# Mutations in a minibinder against a Singulisphaera PH domain-containing protein

The binder covers a patch of β-strands and adjoining loops on a PH domain-containing protein from Singulisphaera sp. GP187. This surface combines aromatic and aliphatic side chains, basic residues and exposed loop backbone. An interface score from a structure prediction model underlies every outcome, so structures and effects alike are computed rather than measured.

Target sequence: MAGVDPSGSFPQGGRPLSSLKEFLKKQAQEQSASADEREAARDEWVEAVDRLVTRLTDWLREADSDTVLKIEPTVHRIREPRLGSYEAKGLLITLGAREIGLVPVARYSIGSIVGDAHGETIRHGRLDLTNIEKKYMLYRGKREQEDFWVIVDDRDYAAKPLDQTSFEAAIQSMLE

Starting binder sequence: NDEELEELLDELRRLIIKLATKLDDRQAAENRGDDDKVEKLSEEIREVMAEIYEIAQRIAEVLQ

In silico complex, binder last:
Amino acid sequence: MAGVDPSGSFPQGGRPLSSLKEFLKKQAQEQSASADEREAARDEWVEAVDRLVTRLTDWLREADSDTVLKIEPTVHRIREPRLGSYEAKGLLITLGAREIGLVPVARYSIGSIVGDAHGETIRHGRLDLTNIEKKYMLYRGKREQEDFWVIVDDRDYAAKPLDQTSFEAAIQSMLE
Amino acid sequence: NDEELEELLDELRRLIIKLATKLDDRQAAENRGDDDKVEKLSEEIREVMAEIYEIAQRIAEVLQ
């Protein structure tokens, strides 16, 4: 940084118009790299949601041997400042007149504070499992490049590992 | 004792998750122009912050 030049002339970038050209080129490269990073983060998150939706669907089908649940994939359009607009999967789970929605919410949260009992973050994405009466938040954590999920009851914010047992308990609670 | 401290830390963790969730929900309501929901969530956020303050004071007392 040449800072303030006492003569008031050009900064030592008194080079030809190529100085602006070089600046604009670097800005364009930074914008392109940032866009690539956003696309990669978006794809990584959408794939994580796809994996979760598949796993939850499998757990439901294992529990529903009599096939009384209707399980339909859903598509949700999400807009977040850091990722822009994108689509991610969810589920609509129906038993008679009762419905439960699995709805992707966001990869990143504003104002969120992340922590778990082991010092690992659980703020790598959120879906909601919800109906008219009850809501559970599914928070994503990452451990050594693998996803783990936590299910949180909106009534007391108690966090449990998301596994087949805790998921089935939530589904049962929502259908009672 | 250690059991009391663990219970307080667990409650604090739950309150921090609750605060983060309500902050996110308020931002979403704000983005869609749902002023009534924003007002309701703002009051809930204030209440959660008061609970966090109280838990922090109790933790400090246990550590003395």
């Amino acid at each position: 940084m040449a800072g303030v030049d006492p003569s008031g002339s050009f900064p030592q970038g008194g080079r030809p118009l190529s100085s602006l050209k070089e600046f604009l080129k670097k800005q364009a490269q930074e914008q392109s790299a940032s866009a690539d990073e956003r696309e990669a983060a978006r794809d990584e998150w959408v794939e994580a949601v796809d994996r979760l939706v598949t796993r939850l669907t499998d757990w439901l089908r294992e529990a529903d041997s009599d096939t009384v649940l209707k399980i339909e994939p859903t598509v949700h359009r999400i807009r977040e400042p850091r990722l822009g607009s994108y689509e991610a999967k969810g589920l609509l789970i129906t038993l008679g007149a009762r419905e439960i929605g699995l709805v992707p919410v966001a990869r990143y949260s504003i104002g969120s504070i992340v922590g778990d009992a082991h010092g690992e973050t659980i703020r790598h994405g959120r879906l909601d499992l919800t109906n008219i009466e009850k809501k559970y938040m599914l928070y994503r954590g990452k451990r050594e490049q693998e996803d783990f999920w936590v299910i949180v009851d909106d009534r007391d914010y108690a966090a449990k590992p998301l596994d087949q047992t805790s998921f089935e308990a939530a589904i049962q609670s929502m259908l009672e | 004792n250690d059991e009391e401290l663990e219970e307080l830390l667990d409650e604090l963790r739950r309150l921090i998750i609750k605060l983060a969730t309500k902050l996110d929900d308020r931002q979403a309501a704000e983005n869609r122009g749902d002023d009534d929901k924003v007002e309701k969530l703002s009051e809930e956020i204030r209440e959660v912050m008061a609970e966090i303050y109280e838990i922090a004071q109790r933790i400090a007392e246990v550590l003395q």

The 64-residue binder meets the target through its first helix; every residue cited with a number above 64 belongs to the target. Binder Arg14, Ile17 and Lys18 gather around target Tyr157, Thr21 rests on Met137, Asp24 meets the loop at Ser109 and Ile110, and Asp25 pairs with Arg126 and Lys135. Each design is made from, and compared with, the best so far, called the working design.

## R26Q

Binder Arg26 has no lasting contact with the target. Replacing it with glutamine leaves predicted affinity essentially unchanged. Gln26 is equally uninvolved, which probably explains the indifference, and the starting sequence remains the working design.

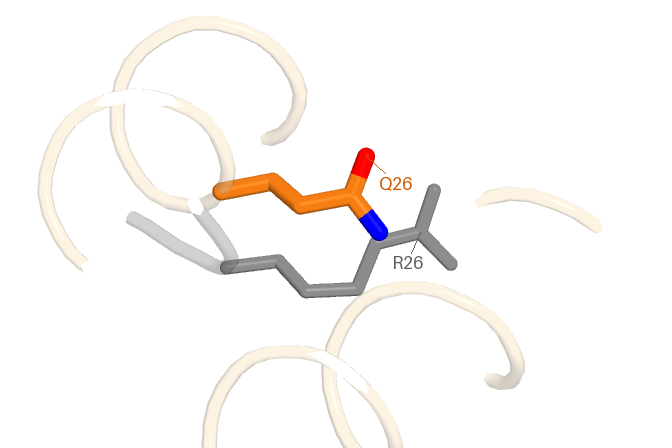
R26Q, with no target residue near enough to draw; close-ups show the old side chain in gray, the new in orange and target residues in blue. In every panel, a dashed line is a polar contact in that particular model; a bond that most other predictions lack is treated as absent in the text.

## A20H

Binder Ala20 lies against Ser112 in the target loop. Histidine here gives a predicted gain and enters the working design. His20 keeps that contact and adds Gly111, though this need not mean that bulk itself is what helps.

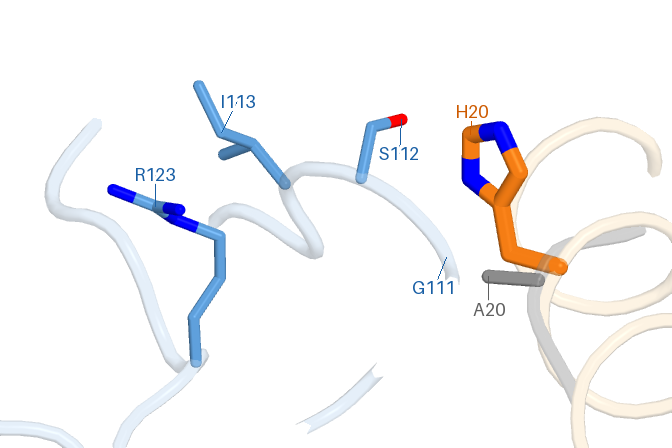
A20H with target Gly111, Ser112, Ile113 and Arg123.

## T21A

Binder Thr21 contacts target Met137 and Tyr157 and hydrogen-bonds to Tyr139. Shortening it to alanine is predicted to strengthen binding, and the mutation is kept.

Ala21 still touches Met137, and its backbone accepts a hydrogen bond from Arg126. Binder His20, Leu23 and Asp24 gain contact with Ile110, while Gln27 loses it and Arg14 leaves Ala158. A small, helix-favoring residue plausibly lets the helix seat better than β-branched threonine does.

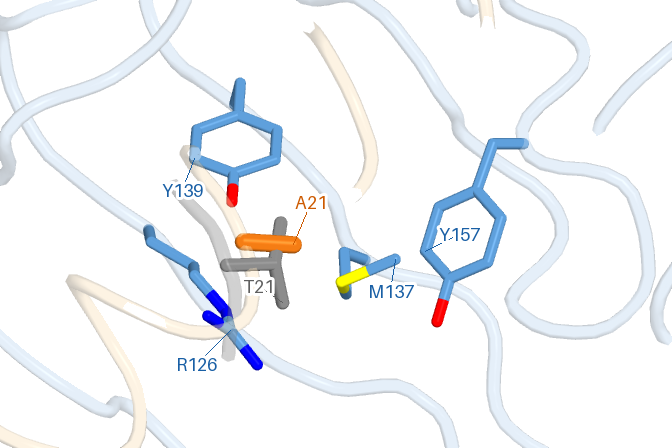
T21A with target Arg126, Met137, Tyr139 and Tyr157.

## K18Y

Binder Lys18 lies along target Tyr157. Tyrosine in its place brings a large predicted loss, and Lys18 stays. The model no longer places the binder with confidence. Lysine's flexible chain and positive charge may suit the aromatic ring in a way that a second ring cannot.

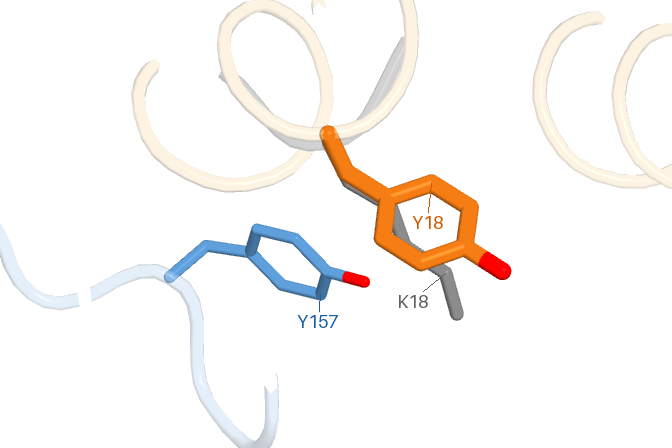
K18Y beside target Tyr157.

## N31D

In the working design, binder Asn31 hydrogen-bonds to the backbone of target Arg79 and touches Pro81. With aspartate, predicted affinity falls, so the mutation is dropped.

Asp31 holds neither contact. The Ala21 bond to Arg126 also disappears, as does the packing of His20 and Asp24 on Ile110, although Arg14 regains Ala158. Aspartate lacks the amide hydrogen-bond donor and brings negative charge near Glu80, either of which could loosen this end of the helix.

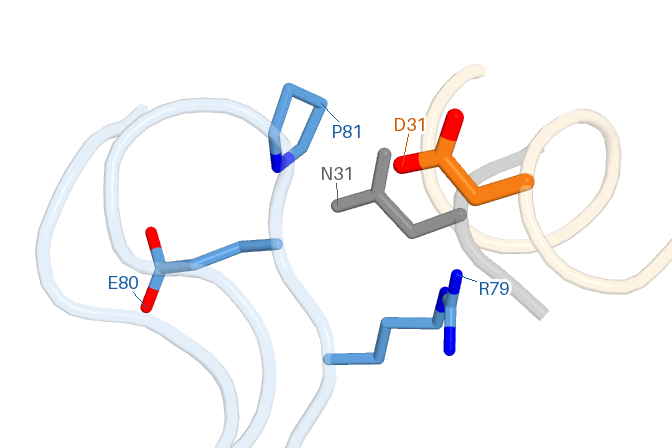
N31D with target Arg79, Glu80 and Pro81.

## K18L

Leucine replaces binder Lys18, the neighbor of target Tyr157. By the model, this design is far less likely to bind, and it is discarded. No reliable arrangement of the complex emerges, suggesting that hydrophobic surface alone cannot stand in for lysine.

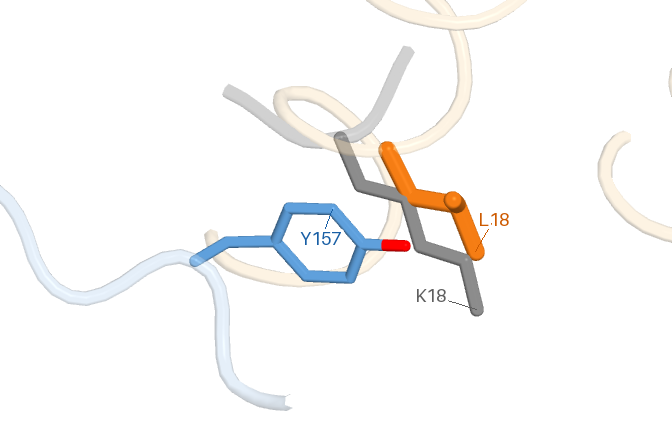
K18L beside target Tyr157.

## K22Q/D24Q/D25E

Binder Lys22 only grazes target Tyr157. Asp24 lies against Ser109 and Ile110 and hydrogen-bonds to the Ile110 backbone and Tyr139, while Asp25 forms salt bridges with Arg126 and Lys135. Together, the mutations are predicted to destabilize the complex, and none is kept.

Gln22 makes no persistent contact, and Gln24 holds the loop but loses Tyr139. Glu25 retains the salt bridges yet approaches the like-charged Asp128, and the Ala21 bond to Arg126 is lost. The longer side chains at 24 and 25 may fit poorly, but the individual effects cannot be separated.

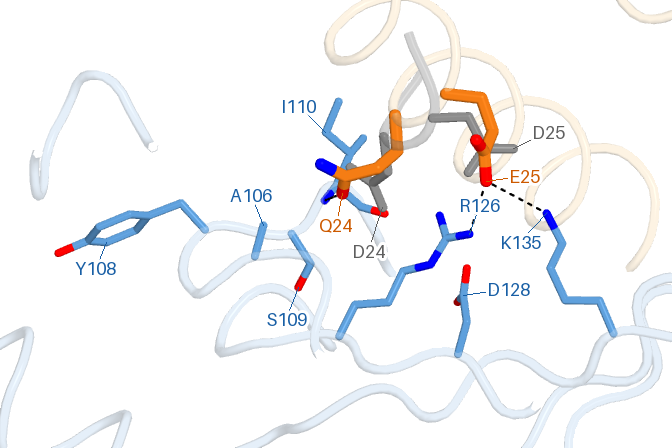
D24Q and D25E with target residues including Ser109, Ile110, Arg126, Asp128 and Lys135.

## R14F

Binder Arg14 rests against target Tyr157. Phenylalanine is predicted to weaken binding sharply and is rejected. Phe14 still touches Tyr157, while His20 loses Ser112. These modest changes hardly explain the result, although removing a positive charge near target Asp156 may contribute.

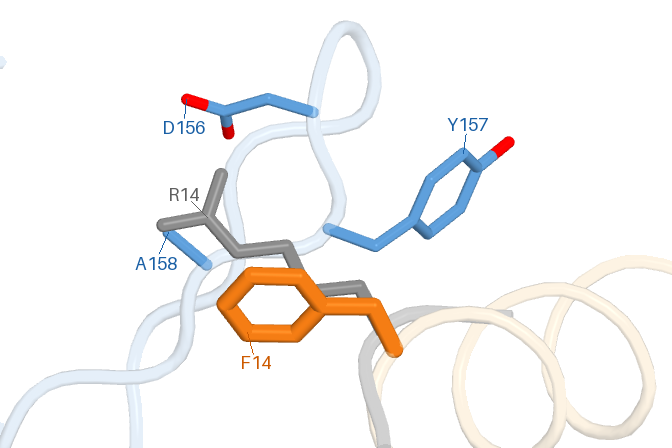
R14F with target Asp156, Tyr157 and Ala158.

## L23P

Binder Leu23 contacts target Ile110. Proline produces a large predicted loss, leaving the working design as it was. The binder's position becomes uncertain, probably because proline lacks a backbone amide hydrogen and disrupts the helix that carries the interface.

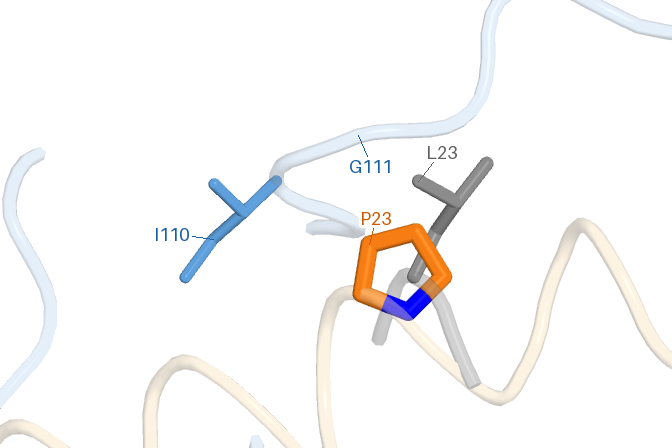
L23P with target Ile110 and Gly111.

## R14S/A21V/N31L

Binder Arg14 touches target Tyr157, Ala21 engages Met137 and Arg126, and Asn31 meets Arg79 and Pro81. Predicted affinity falls when all three are mutated, and the design is set aside.

Ser14 only brushes Asp156 and Tyr157. Val21 packs against Met137, Tyr139 and Tyr157 without the Arg126 bond, and Leu31 keeps Pro81 but loses Arg79. Ile17 and His20 reach Ile113, and Gln27 replaces His20 and Asp24 against Ile110. The added packing apparently fails to offset the lost interactions, though no single mutation can be blamed.

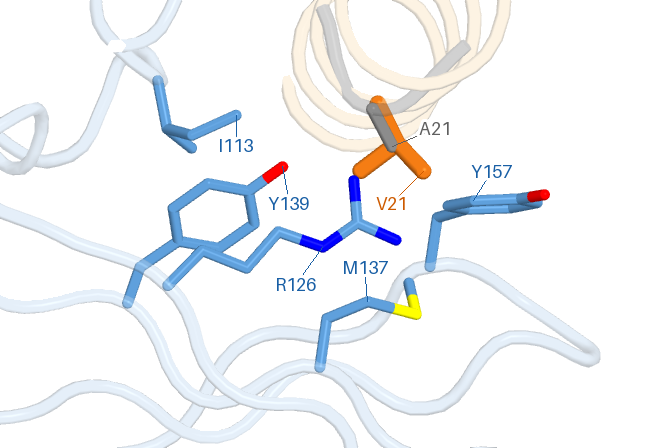
A21V with target Ile113, Arg126, Met137, Tyr139 and Tyr157.

## R14E

Glutamate reverses the charge of binder Arg14, which lies on target Tyr157. Predicted affinity drops steeply, so arginine is retained. Glu14 scarcely reaches Asp156 or Tyr157. Taken with the phenylalanine result, this suggests that the position favors a long, positive side chain beside the ring and the acidic Asp156.

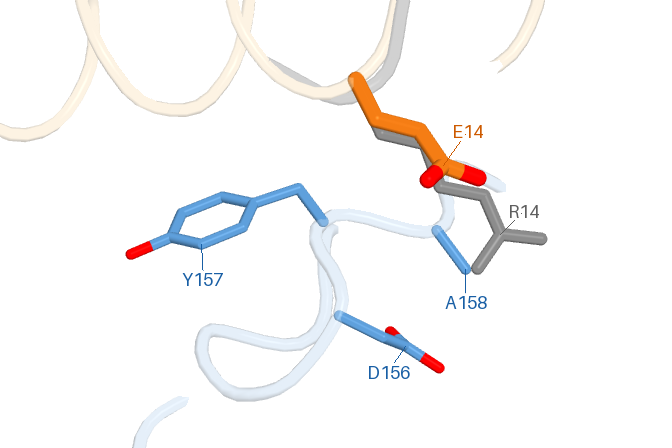
R14E with target Asp156, Tyr157 and Ala158.

## I17V

Binder Ile17 also contacts target Tyr157. Valine is about neutral in the prediction and is not adopted. Val17 keeps Tyr157 and adds Ile113, so a slightly smaller aliphatic residue seems to serve equally well.

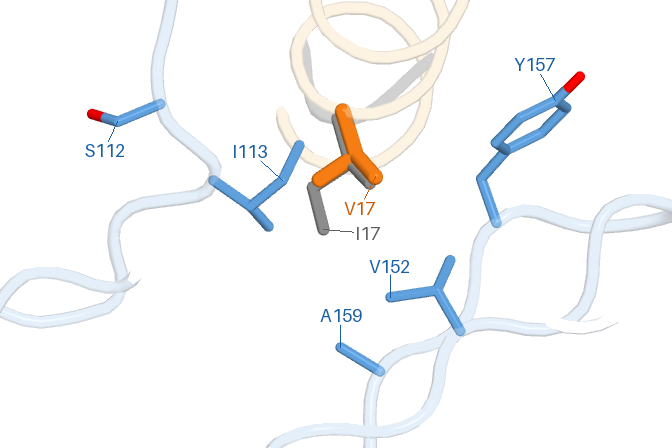
I17V with target Ser112, Ile113, Val152, Tyr157 and Ala159.

## K18W

Tryptophan takes the place of binder Lys18 against target Tyr157. The mutation is predicted to destabilize the complex severely and is not kept. As with tyrosine and leucine, the model finds no dependable binding mode. All three remove the charge and flexibility of lysine, so either property could be the important one.

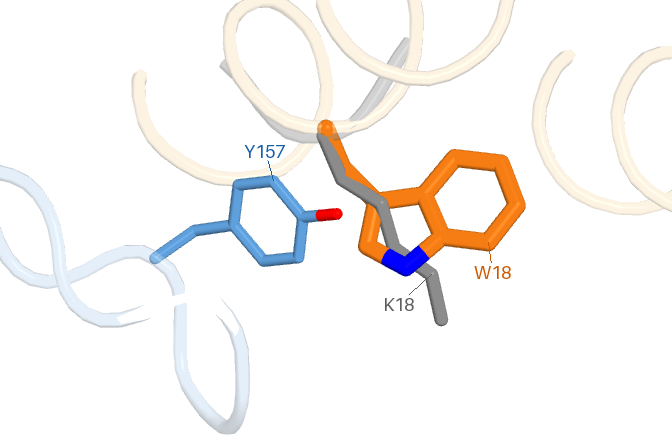
K18W beside target Tyr157.

## A21I

Binder Ala21 touches target Met137 and bonds to Arg126 through its backbone. Isoleucine yields a predicted loss, and alanine stays. Ile21 contacts Met137, Tyr139 and Tyr157 but lacks the Arg126 bond, as threonine and valine do. β-Branched side chains may hold the helix too far from Arg126, despite their extra packing.

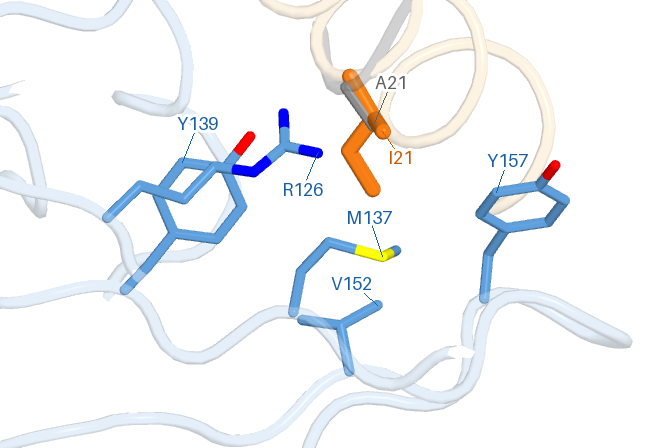
A21I with target Arg126, Met137, Tyr139, Val152 and Tyr157.

## D25Y

Binder Asp25 is the salt-bridge partner of target Arg126 and Lys135. With tyrosine here, the binder is much less likely to bind, by the model, and the design is dropped. The complex cannot be modelled confidently, presumably because a bulky, neutral ring cannot balance these basic residues.

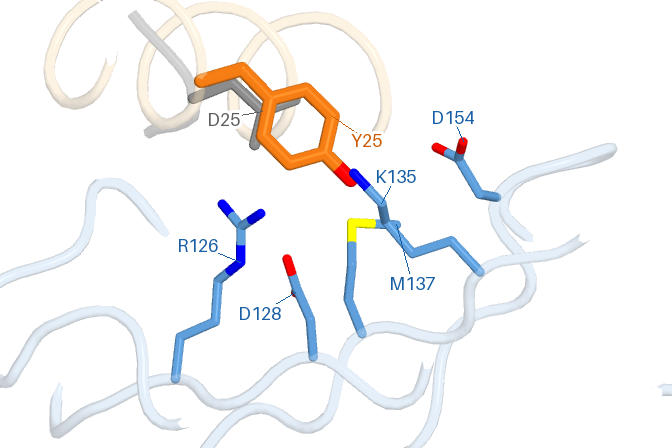
D25Y with target Arg126, Asp128, Lys135, Met137 and Asp154.

## A21V/L23V/D25F

Binder Ala21 meets target Met137 and Arg126, Leu23 touches Ile110, and Asp25 pairs with Arg126 and Lys135. The combination is predicted to weaken binding greatly and is rejected. No trustworthy placement remains. Losing the Asp25 carboxylate could suffice, given D25Y, but the valines may also contribute.

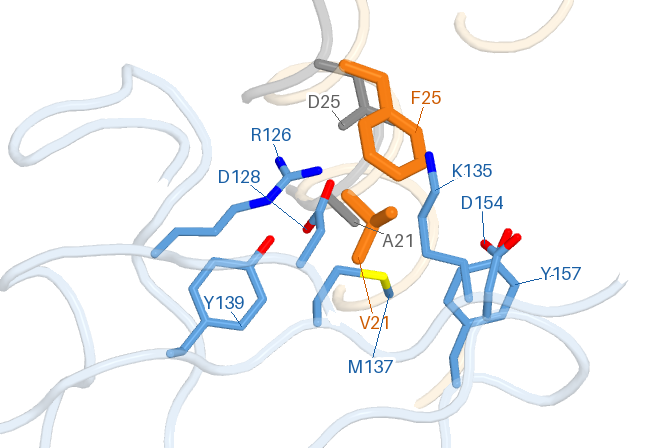
A21V and D25F with target residues including Arg126, Lys135, Met137, Tyr139 and Tyr157.

## K18L/D24S/N31E

Binder Lys18 contacts target Tyr157, Asp24 engages Ser109, Ile110 and Tyr139, and Asn31 meets Arg79 and Pro81. Mutating them together causes a large predicted loss, and the working design stands. The binding mode is again unresolved. K18L does this alone, so the design says little about Ser24 or Glu31.

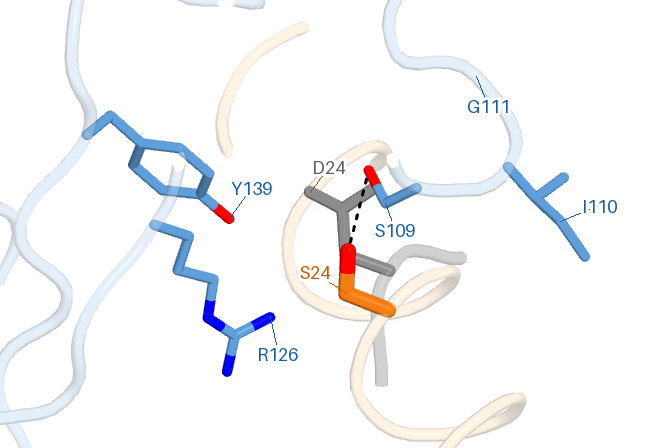
D24S with target Ser109, Ile110, Gly111, Arg126 and Tyr139.

## L23K

Lysine replaces binder Leu23, which rests on target Ile110. Predicted affinity rises, and the mutation joins the working design. Lys23 still packs against Ile110, while His20 loses Ser112, so the contacts do not explain the gain. Unlike proline, lysine suits a helix, and it may offer Ile110 its carbon chain while its charge faces solvent.

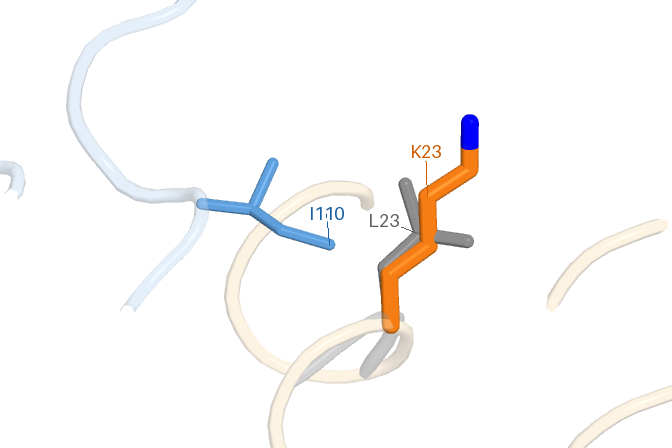
L23K beside target Ile110.

## D2S/H20G/E44Q

Binder Asp2, and Glu44 on the second helix, make no stable target contact, whereas His20 now lies against Ile110 and Gly111. The mutations are together predicted to stabilize the complex, and all are carried forward.

Ser2 and Gln44 remain outside the interface, and Gly20 only skims Ile110, Gly111 and Tyr139. Ile17 gains Val152, while Asp24 adds a hydrogen bond to the Gly111 backbone and packs against Tyr139. Glycine may let the loop approach more closely, but the design also sheds negative charge, and neither effect is isolated.

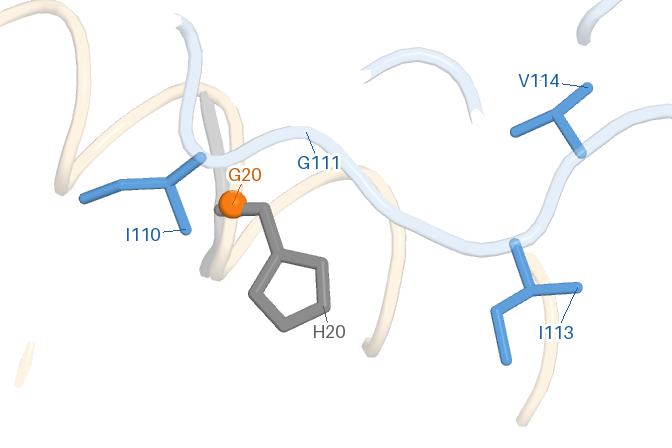
H20G with target Ile110, Gly111, Ile113 and Val114.

## The final design

The best design overall carries D2S/A20G/T21A/L23K/E44Q. It shows a large predicted gain over the starting binder, and its interface is modelled with confidence.

Final binder sequence: NSEELEELLDELRRLIIKLGAKKDDRQAAENRGDDDKVEKLSEQIREVMAEIYEIAQRIAEVLQ

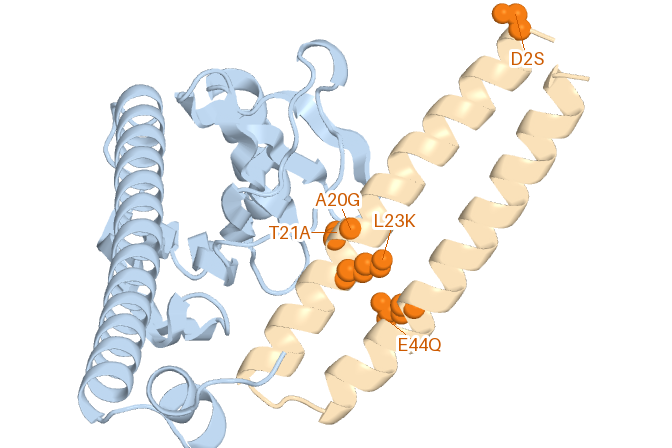
The final complex, with the target pale blue, the binder pale orange and side chains that differ from the start as orange spheres.

## What the target wants from a binder

The predictions favor an intact helix with long, basic residues at binder positions 14 and 18, against target Tyr157, and isoleucine or valine at 17. Position 21 does best as alanine, which sits on Met137 with its backbone bonded to Arg126. Aspartate at 25 pairs with Arg126 and Lys135, and aspartate at 24 bonds to Tyr139 and the backbone of Ile110 and Gly111, although 24 is never varied alone.

Toward the edges, the model prefers lysine at 23, beside Ile110, and asparagine at 31, bonded to the Arg79 backbone. Position 20 follows no simple size rule: histidine improves on alanine, yet glycine appears in the best design.

The predictions argue against hydrophobic or aromatic replacements at 14, 18 and 25, acidic residues at 14 and 31, β-branching at 21 and proline within the binding helix.